Substitutions in a minibinder against a TerB family tellurite resistance protein

Target, a TerB family tellurite resistance protein: MAGRHARAVFRNEARIIELAESLSERSRHPELMLWVAWLVLRANAKPAIADDEALLMRHLVKAVRERHGVADERLAQVVDIDPADVWKRVADETGDLSDVLDAAERVATVDGDLDSREKAILTELRERCRRG

Starting binder: PSEDYLERYLDIYFKASKVAGELKEMADRVKDERVRRRLKRKILRMQKEILRQAFLEFMSGLPEEAAEELKKVLERIDERFDRKIEEYS

In silico complex, binder last:
């Protein structure tokens, strides 16, 4: 009993860690990626995000800190970001955002189902990546 | 110290948010509107205080220049909670 449950929980956490490290490693826009990931995760909060989503966010922040050297004071502010500011930064970015879109899509599906708010965010990001 | 202050802050942030949310859902079951509003104000004050202390601890692990920059963030946290609490006055 305990062995199967413990193994299932361990496998899920390991998968989340691998995802966070992969997204950080491939990111060309690590801070914007964090902002967009947070926007996606909070879209479905009732009234807080799920435990697995919180775990993903924590590991993503850690992976960005370790891979990209983003200062802790910048990382701490992610959970206080205004959604409107996220969209402004996406609009201001002149480069290819396919890495940010990929990260958003993988983050949105970490728990399986997409809701309408997550779908809307992804649709907007896909639109911007098609233009770039 | 060798502690990861950022990770601790985020851990507390998510846990406090979850507990506060559960308590607010329980408060929603209270029929008396005045009692319900008072409970929600208490829950928000607890959440605010927990997050303030966690953020202050996080700031204490930073160089002074970085910590000073974050005083405005702490003020935004306070203002956000005070506004939410006022909604239940």
């Amino acid at each position: 009993m305990a062995g199967r449950h413990a193994r299932a929980v361990f496998r899920n956490e390991a998968r989340i860690i691998e995802l966070a490290e992969s997204l950080s490693e491939r990111s060309r826009h690590p801070e914007l990626m964090l902002w967009v990931a947070w926007l996606v995760l909070r879209a479905n909060a009732k009234p807080a995000i799920a435990d697995d989503e919180a775990l993903l966010m924590r590991h993503l922040v850690k992976a960005v800190r370790e891979r990209h050297g983003v200062a802790d004071e910048r990382l701490a502010q992610v959970v206080d970001i205004d959604p409107a500011d996220v969209w402004k930064r996406v609009a201001d970015e002149t480069g290819d955002l396919s890495d940010v879109l990929d990260a958003a899509e993988r983050v949105a599906t970490v728990d399986g189902d997409l809701d309408s708010r997550e779908k809307a965010i992804l649709t907007e990001l896909r639109e911007r990546c098609r233009r770039g | 110290p060798s502690e990861d202050y950022l990770e601790r802050y985020l851990d507390i942030y998510f846990k406090a948010s979850k507990v506060a949310g559960e308590l607010k859902e329980m408060a929603d079951r209270v029929k008396d509107e005045r009692v319900r509003r008072r409970l929600k104000r208490k829950i928000l004050r607890m959440q605010k205080e927990i997050l303030r202390q966690a953020f202050l601890e996080f700031m204490s692990g930073l160089p002074e220049e970085a910590a000073e920059e974050l005083k405005k963030v702490l003020e935004r946290i306070d203002e956000r909670f005070d506004r939410k609490i006022e909604e239940y006055s």

All structures and binding effects here were computed, and would need confirming by experiment.

1. The first mutant combined Asp11Gln, Phe14Met and Arg80Asn. On binder helix 1, Asp11 had formed a salt bridge with target Arg58, and Phe14 had nestled among target Trp38, Ile49, Ala54, Met57, Arg58 and Val79. Arg80, on helix 3, had paired with target Asp80. Binding was expected to be far weaker than the starting design's. No reliable complex emerged, perhaps because an aromatic anchor and two charge pairs went at once.

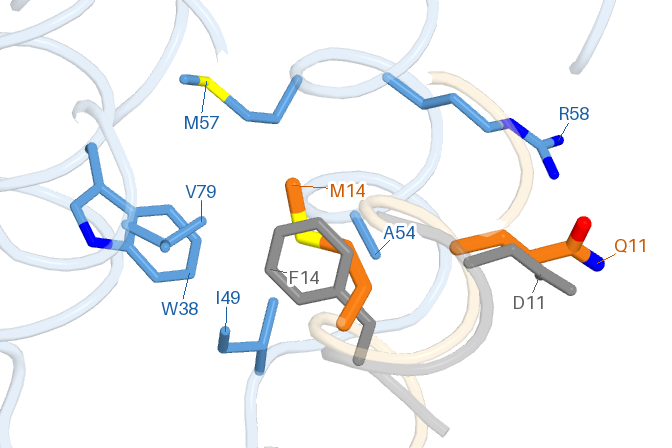
Phe14Met and Asp11Gln by target Trp38, Met57 and Arg58, with old side chains gray, new ones orange and target residues blue. In every panel, a dashed line is a polar contact in that particular model; the text counts only contacts that most of the models share.

2. The starting design, still the current lead, received Leu6His, Tyr13Val and Glu69Asn. Leu6 had touched target Arg65, Asp72, Leu75 and Ala76, Tyr13 had met target Trp38 and Val79, and Glu69 had sat near the target's like-charged Glu73. What followed for predicted binding was severe impairment. The binder could not be placed with confidence, and lost helix 1 packing probably outweighed any relief of repulsion.

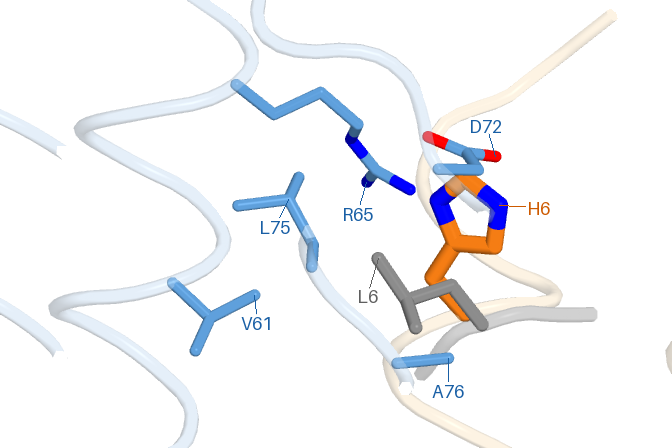
Leu6His, laid onto the earlier design's pose, near target Arg65, Asp72, Leu75 and Ala76.

3. Tyr13Gln, Glu25Asp and Ile77Phe came together. Besides packing, Tyr13 had hydrogen-bonded to the backbone of target Val79, while Glu25 and Ile77 had touched target Pro47 and Asp80, respectively. The mutant greatly reduced predicted binding. Positions 25 and 77 kept their partners, but Gln13 lost Trp38 and the hydrogen bond, a plausible cause. Nearby, binder Tyr9 gained target Ala76 and Val79, and binder Leu10 lost Val79.

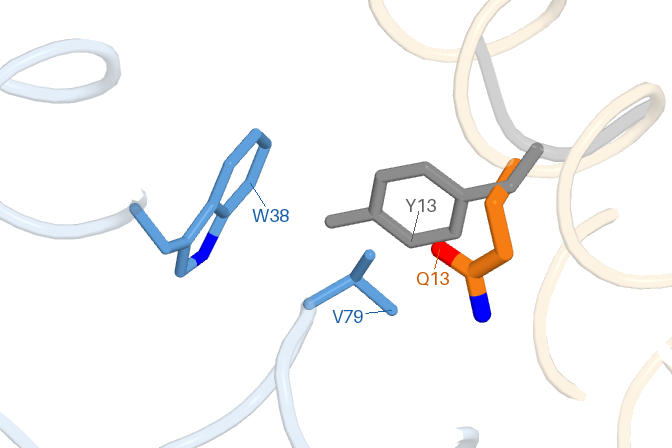
Tyr13Gln beside target Trp38 and Val79.

4. Ser17Met was paired with Leu70Met. Ser17, on helix 1, had only grazed target Ala48, and Leu70, on helix 3, had rested on target Glu73 and Gln77. Binding was expected to be stronger, and this mutant became the current lead. Met17 reached target Trp38, Arg42 and Ile49, while Met70 kept the leucine's partners. Binder Tyr9 and Leu62 gained target Ala76 and Glu73, respectively. The long, nonpolar Met17 probably filled space that serine had left empty, though neither substitution was tested alone.

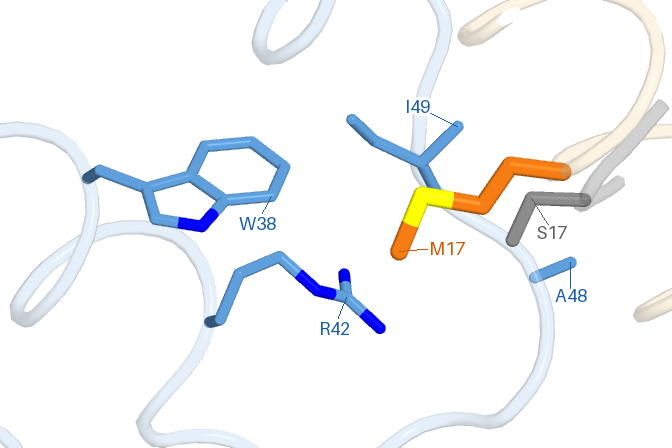
Ser17Met among target Trp38, Arg42, Ala48 and Ile49.

5. The binder was changed by Lys18His, Phe58His and Met70Ala. Lys18 had formed a salt bridge with target Asp51, Phe58 on helix 2 had covered target Asp72, Glu73 and Ala76, and Met70 had met target Glu73 and Gln77. A large impairment of modelled binding followed. His18 merely brushed target Ala48 and Ile49, His58 and Ala70 held no lasting contact, and binder Glu69 replaced Leu62 against Glu73. Loosening all three helices together likely explained the loss.

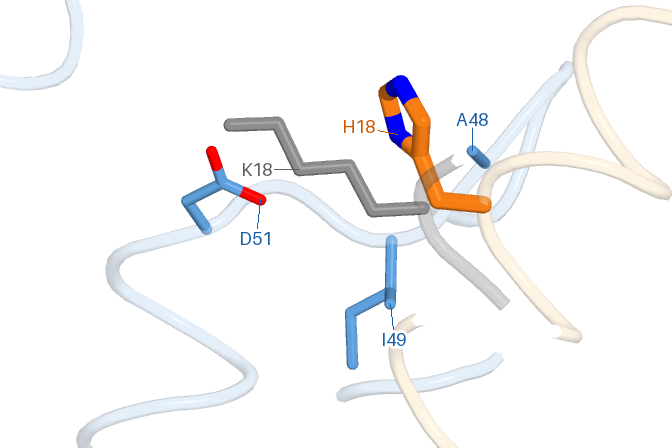
Lys18His near target Ala48, Ile49 and Asp51.

6. Leu6Arg and Arg80Asn replaced the leucine lying against target Leu75 and its neighbors and the arginine paired with target Asp80. Relative to the current lead, this sharply reduced predicted binding. No dependable pose was found. A positive charge may have been unwelcome beside target Arg65 and Leu75, but removing the salt bridge could also have mattered.

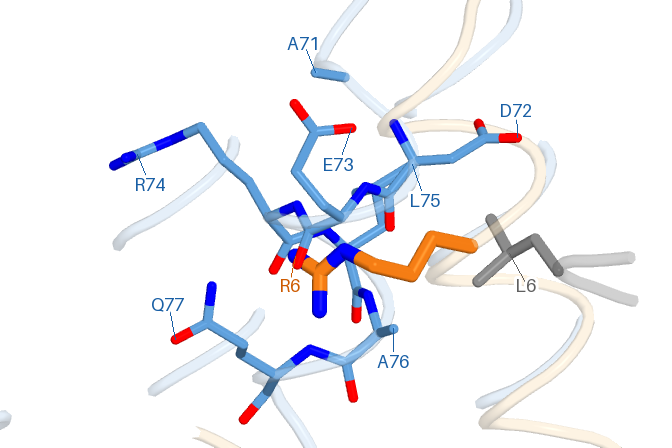
Leu6Arg, laid onto the earlier design's pose, by target Asp72, Leu75 and Ala76.

7. Tyr13Glu alone replaced the helix 1 ring that had engaged target Trp38 and Val79. For this mutant, binding was expected to be far weaker than the current lead's. Its placement was uncertain. Glutamate presumably could neither reproduce the ring's packing nor donate a hydrogen bond to the target backbone.

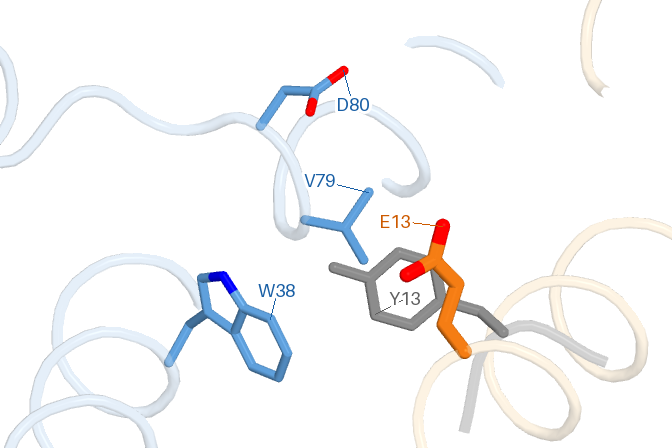
Tyr13Glu with target Trp38, Val79 and Asp80.

8. Glu7Phe changed a helix 1 residue that had formed a salt bridge with target Arg58. What followed for predicted binding was enhancement, making this the current lead. Phe7 lay against target Arg58, Val61, Lys62 and Arg65. Arginine and lysine carry their charges on long hydrocarbon stems, and covering those stems and the valine was apparently worth more than the charge pair.

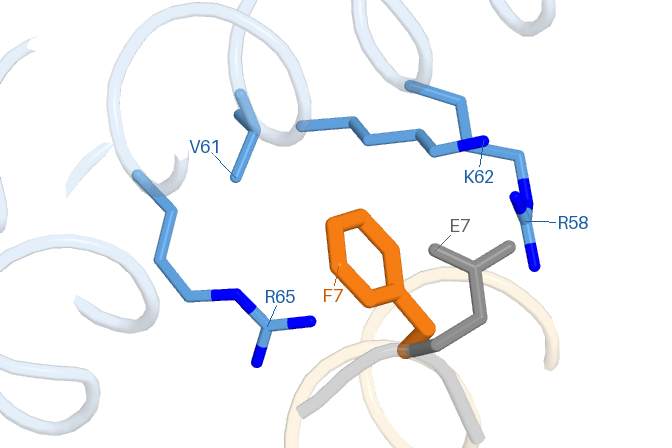
Glu7Phe beside target Arg58, Val61, Lys62 and Arg65.

9. Met17Arg, Met70Leu and Tyr88Asn were combined. Met17 had contacted target Trp38, Arg42 and Ile49, Met70 had touched target Glu73 and Gln77, and Tyr88 had lacked a steady partner. The mutant reduced computed binding. Arg17 retained Trp38 and Ile49 but brought its charge close to Arg42, a likely penalty. Leu70 kept both partners, although binder Tyr9, Leu62 and Arg80 lost packing contacts.

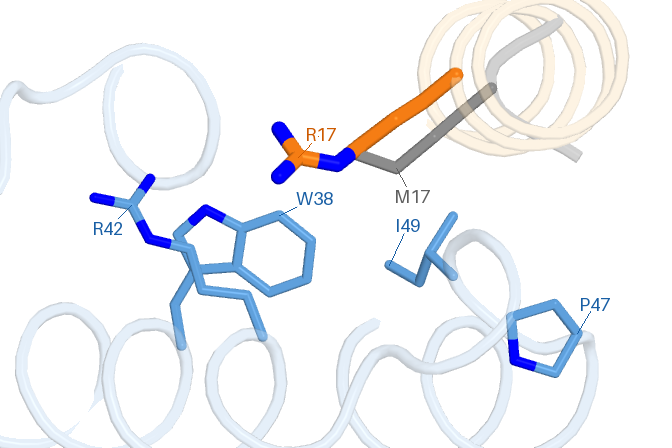
Met17Arg among target Trp38, Arg42, Pro47 and Ile49.

10. The next mutant carried Lys24Met, Ile77Met and Arg80Lys. Lys24 had made no stable contact, while Ile77 and Arg80 had both engaged target Asp80. Binding was expected to be stronger, and all three substitutions entered the current lead. Lys80 kept the salt bridge and backbone hydrogen bond to Asp80 and added a bridge to target Asp82. That may have driven the gain, since Met24 and Met77 only skimmed target Pro47 and Asp80, and binder Tyr9 lost a hydrogen bond to Asp80.

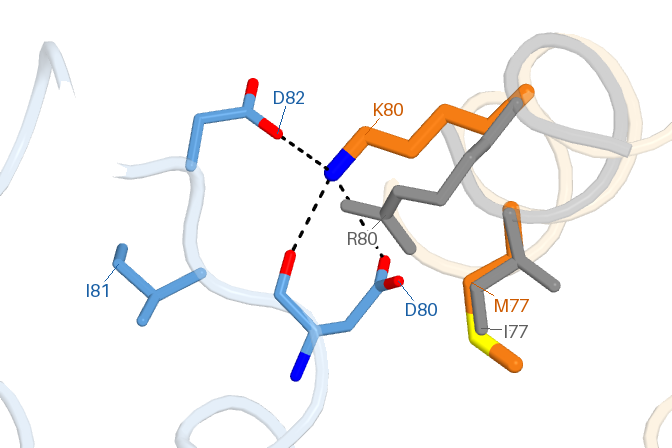
Arg80Lys and Ile77Met by target Asp80, Ile81 and Asp82.

11. Helix 1 received Phe7Arg, Gly21Leu and Glu22Ser. Phe7 had covered the patch around target Val61, Gly21 had grazed target Pro47 and Ala48, and Glu22 had grazed Ala48. The predicted result was heavily impaired binding. Leu21 settled on Pro47 and Ser22 brushed it, but Arg7 gave up the ring's packing and faced target Arg58, probably repelling it. Binder Met17 also lost target Arg42.

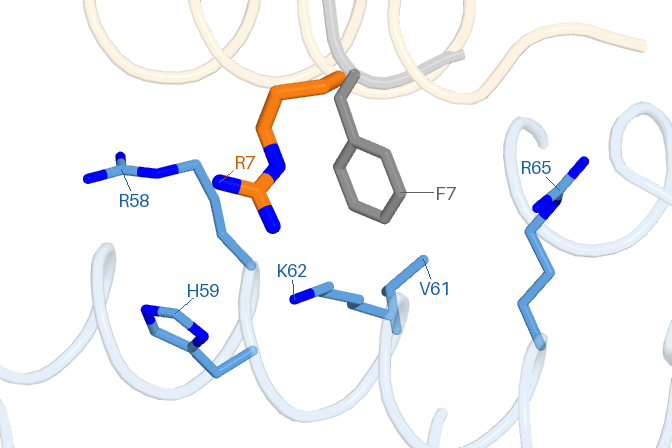
Phe7Arg near target Arg58, Val61, Lys62 and Arg65.

12. Phe7Glu and Met17Glu put acids in place of side chains that had packed around target Val61 and Trp38, respectively. This lowered predicted binding relative to the current lead. Glu7 regained its bridge to target Arg58, while Glu17 touched only target Ala48 and did not pair with target Arg42. Both sites seemed to reward nonpolar packing over complementary charge.

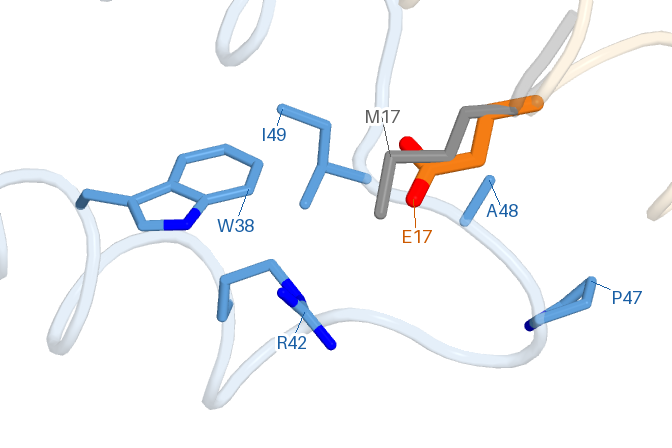
Met17Glu with target Trp38, Arg42, Ala48 and Ile49.

13. Lys18Phe and Lys80Arg replaced two salt-bridging lysines, the first paired with target Asp51 and the second with target Asp80 and Asp82. Binding was expected to be weaker than the current lead's. Phe18 scarcely reached target Ala48 and Ile49, Arg80 kept only the Asp80 bridge, and binder Glu25 left target Pro47. Either lost charge pair could have contributed.

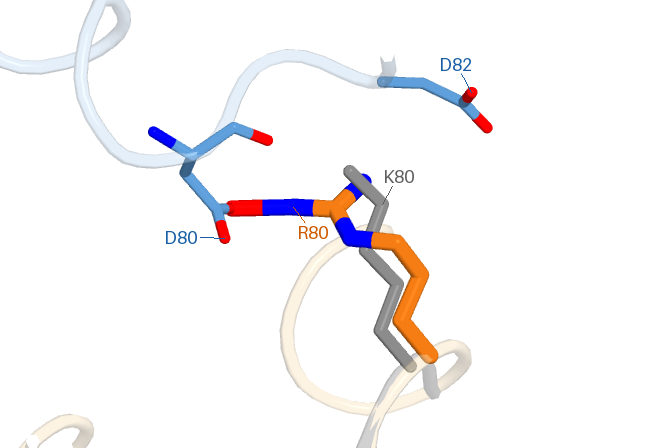
Lys80Arg beside target Asp80 and Asp82.

14. The binder was changed by Phe14Tyr and Met17Gln, at neighboring helical turns that had shared target Trp38 and Ile49. A large impairment of predicted binding followed. Tyr14 kept target Trp38, Ile49, Ala54 and Val79 but lost Met57 and Arg58, and Gln17 made only glancing contacts. Added polarity probably suited this largely hydrophobic surface poorly.

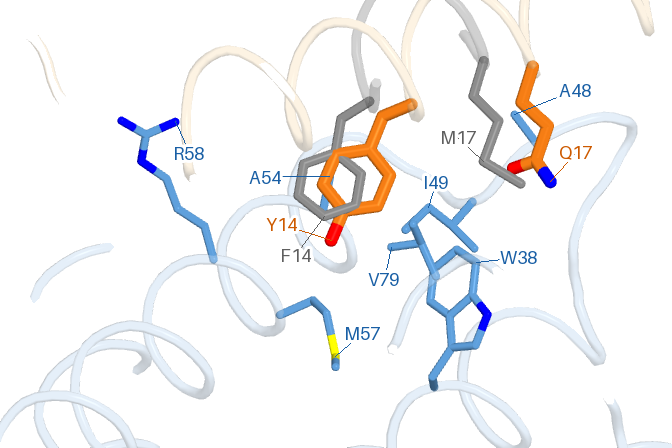
Phe14Tyr and Met17Gln among target Trp38, Ile49, Ala54, Met57, Arg58 and Val79.

15. Met59Ile altered a helix 2 residue with no persistent target contact. It did essentially nothing to modelled binding and was not kept. Ile59 likewise found no partner, suggesting that the position lay outside the interface.

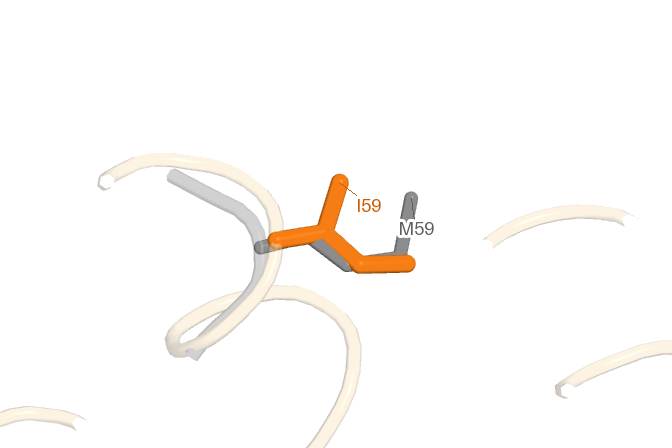
Met59Ile, with no target residue near enough to draw.

16. Leu62Arg changed a binder loop residue that had leaned on target Glu73. Binding was expected to be on par with that of the current lead, which was retained. Arg62 kept that packing and formed salt bridges with target Asp72 and Glu73, while binder Glu69 and Arg76 gained hydrogen bonds to target Gln77. However, binder Lys80 lost target Asp82. That loss, or the cost of drawing polar groups out of water, may have cancelled the gains.

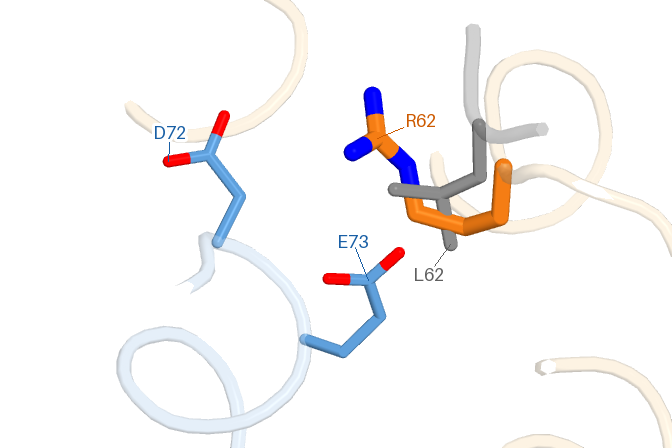
Leu62Arg by target Asp72 and Glu73.

17. Phe14Ala and Phe58Trp replaced the ring seated between target Trp38 and Met57 and the ring over target Asp72, Glu73 and Ala76. What followed for computed binding was a steep decline. Trp58 hydrogen-bonded to Asp72 but lost Glu73, Ala14 hardly reached target Ala54, and contacts shifted along helix 1. The hollow left at position 14 was the likelier cause.

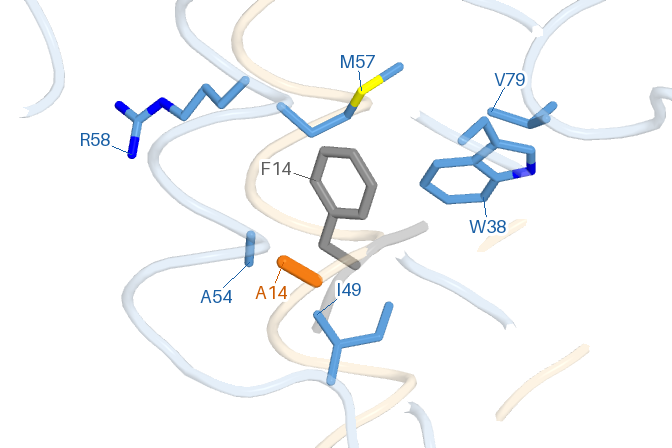
Phe14Ala among target Trp38, Ile49, Ala54, Met57, Arg58 and Val79.

18. Leu10Asn changed a helix 1 residue that had rested against target Val61 and Val79. It greatly reduced predicted binding relative to the current lead. No trustworthy complex was obtained, plausibly because a polar amide could not replace leucine against two valines.

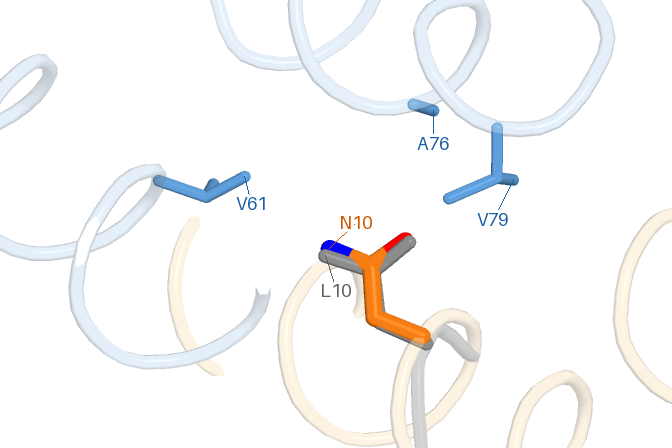
Leu10Asn, laid onto the earlier design's pose, near target Val61, Ala76 and Val79.

19. Ser89Ala altered the binder's C-terminal residue, which had no regular contact with the target. Binding was expected to match the current lead's, and the substitution was not carried forward. Ala89 also stayed clear, presumably too distant to matter.

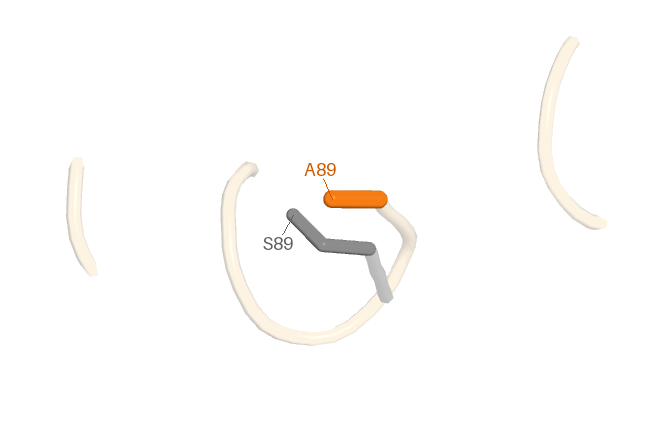
Ser89Ala, with no target residue close enough to show.

The best design was mutant 10, which carried Glu7Phe, Ser17Met, Lys24Met, Leu70Met, Ile77Met and Arg80Lys. Its interface was modelled with confidence, and its predicted binding was far better than the starting design's.

Final binder: PSEDYLFRYLDIYFKAMKVAGELMEMADRVKDERVRRRLKRKILRMQKEILRQAFLEFMSGLPEEAAEEMKKVLERMDEKFDRKIEEYS

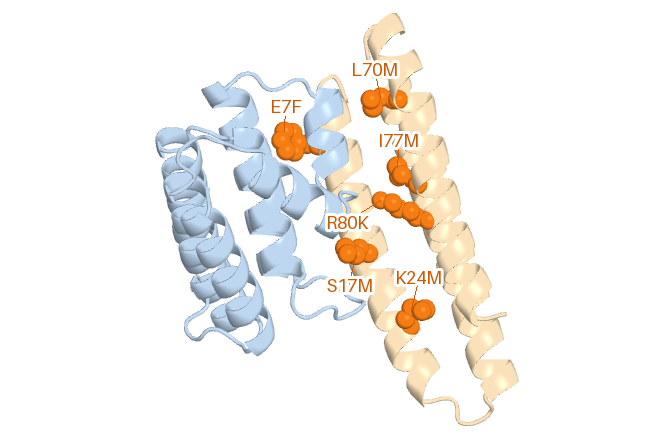
The final complex, with the target pale blue, the binder pale orange and side chains that differ from the start as orange spheres.

The predictions favored a hydrophobic face on binder helix 1. Single substitutions gave the clearest support for Phe7 across target Val61 and the surrounding basic side chains, Leu10 against target Val61 and Val79, and Tyr13 bonded to the Val79 backbone. Combined substitutions suggested keeping Leu6 by target Leu75, Phe14 in the pocket around target Trp38 and Met57, and a long nonpolar residue such as Met17 beside it.

Around that face, the favored designs paired binder Asp4, Asp11 and Lys18 with target Arg65, Arg58 and Asp51, respectively, and binder Lys80 with target Asp80 and Asp82. Binder Phe58 and Met70 supplied bulk around target Glu73, though none of these outer positions was varied alone. The predictions argued against small or polar replacements on the hydrophobic face and against positive charge near target Arg42 or Arg58, and extra salt bridges from binder position 62 brought no net benefit.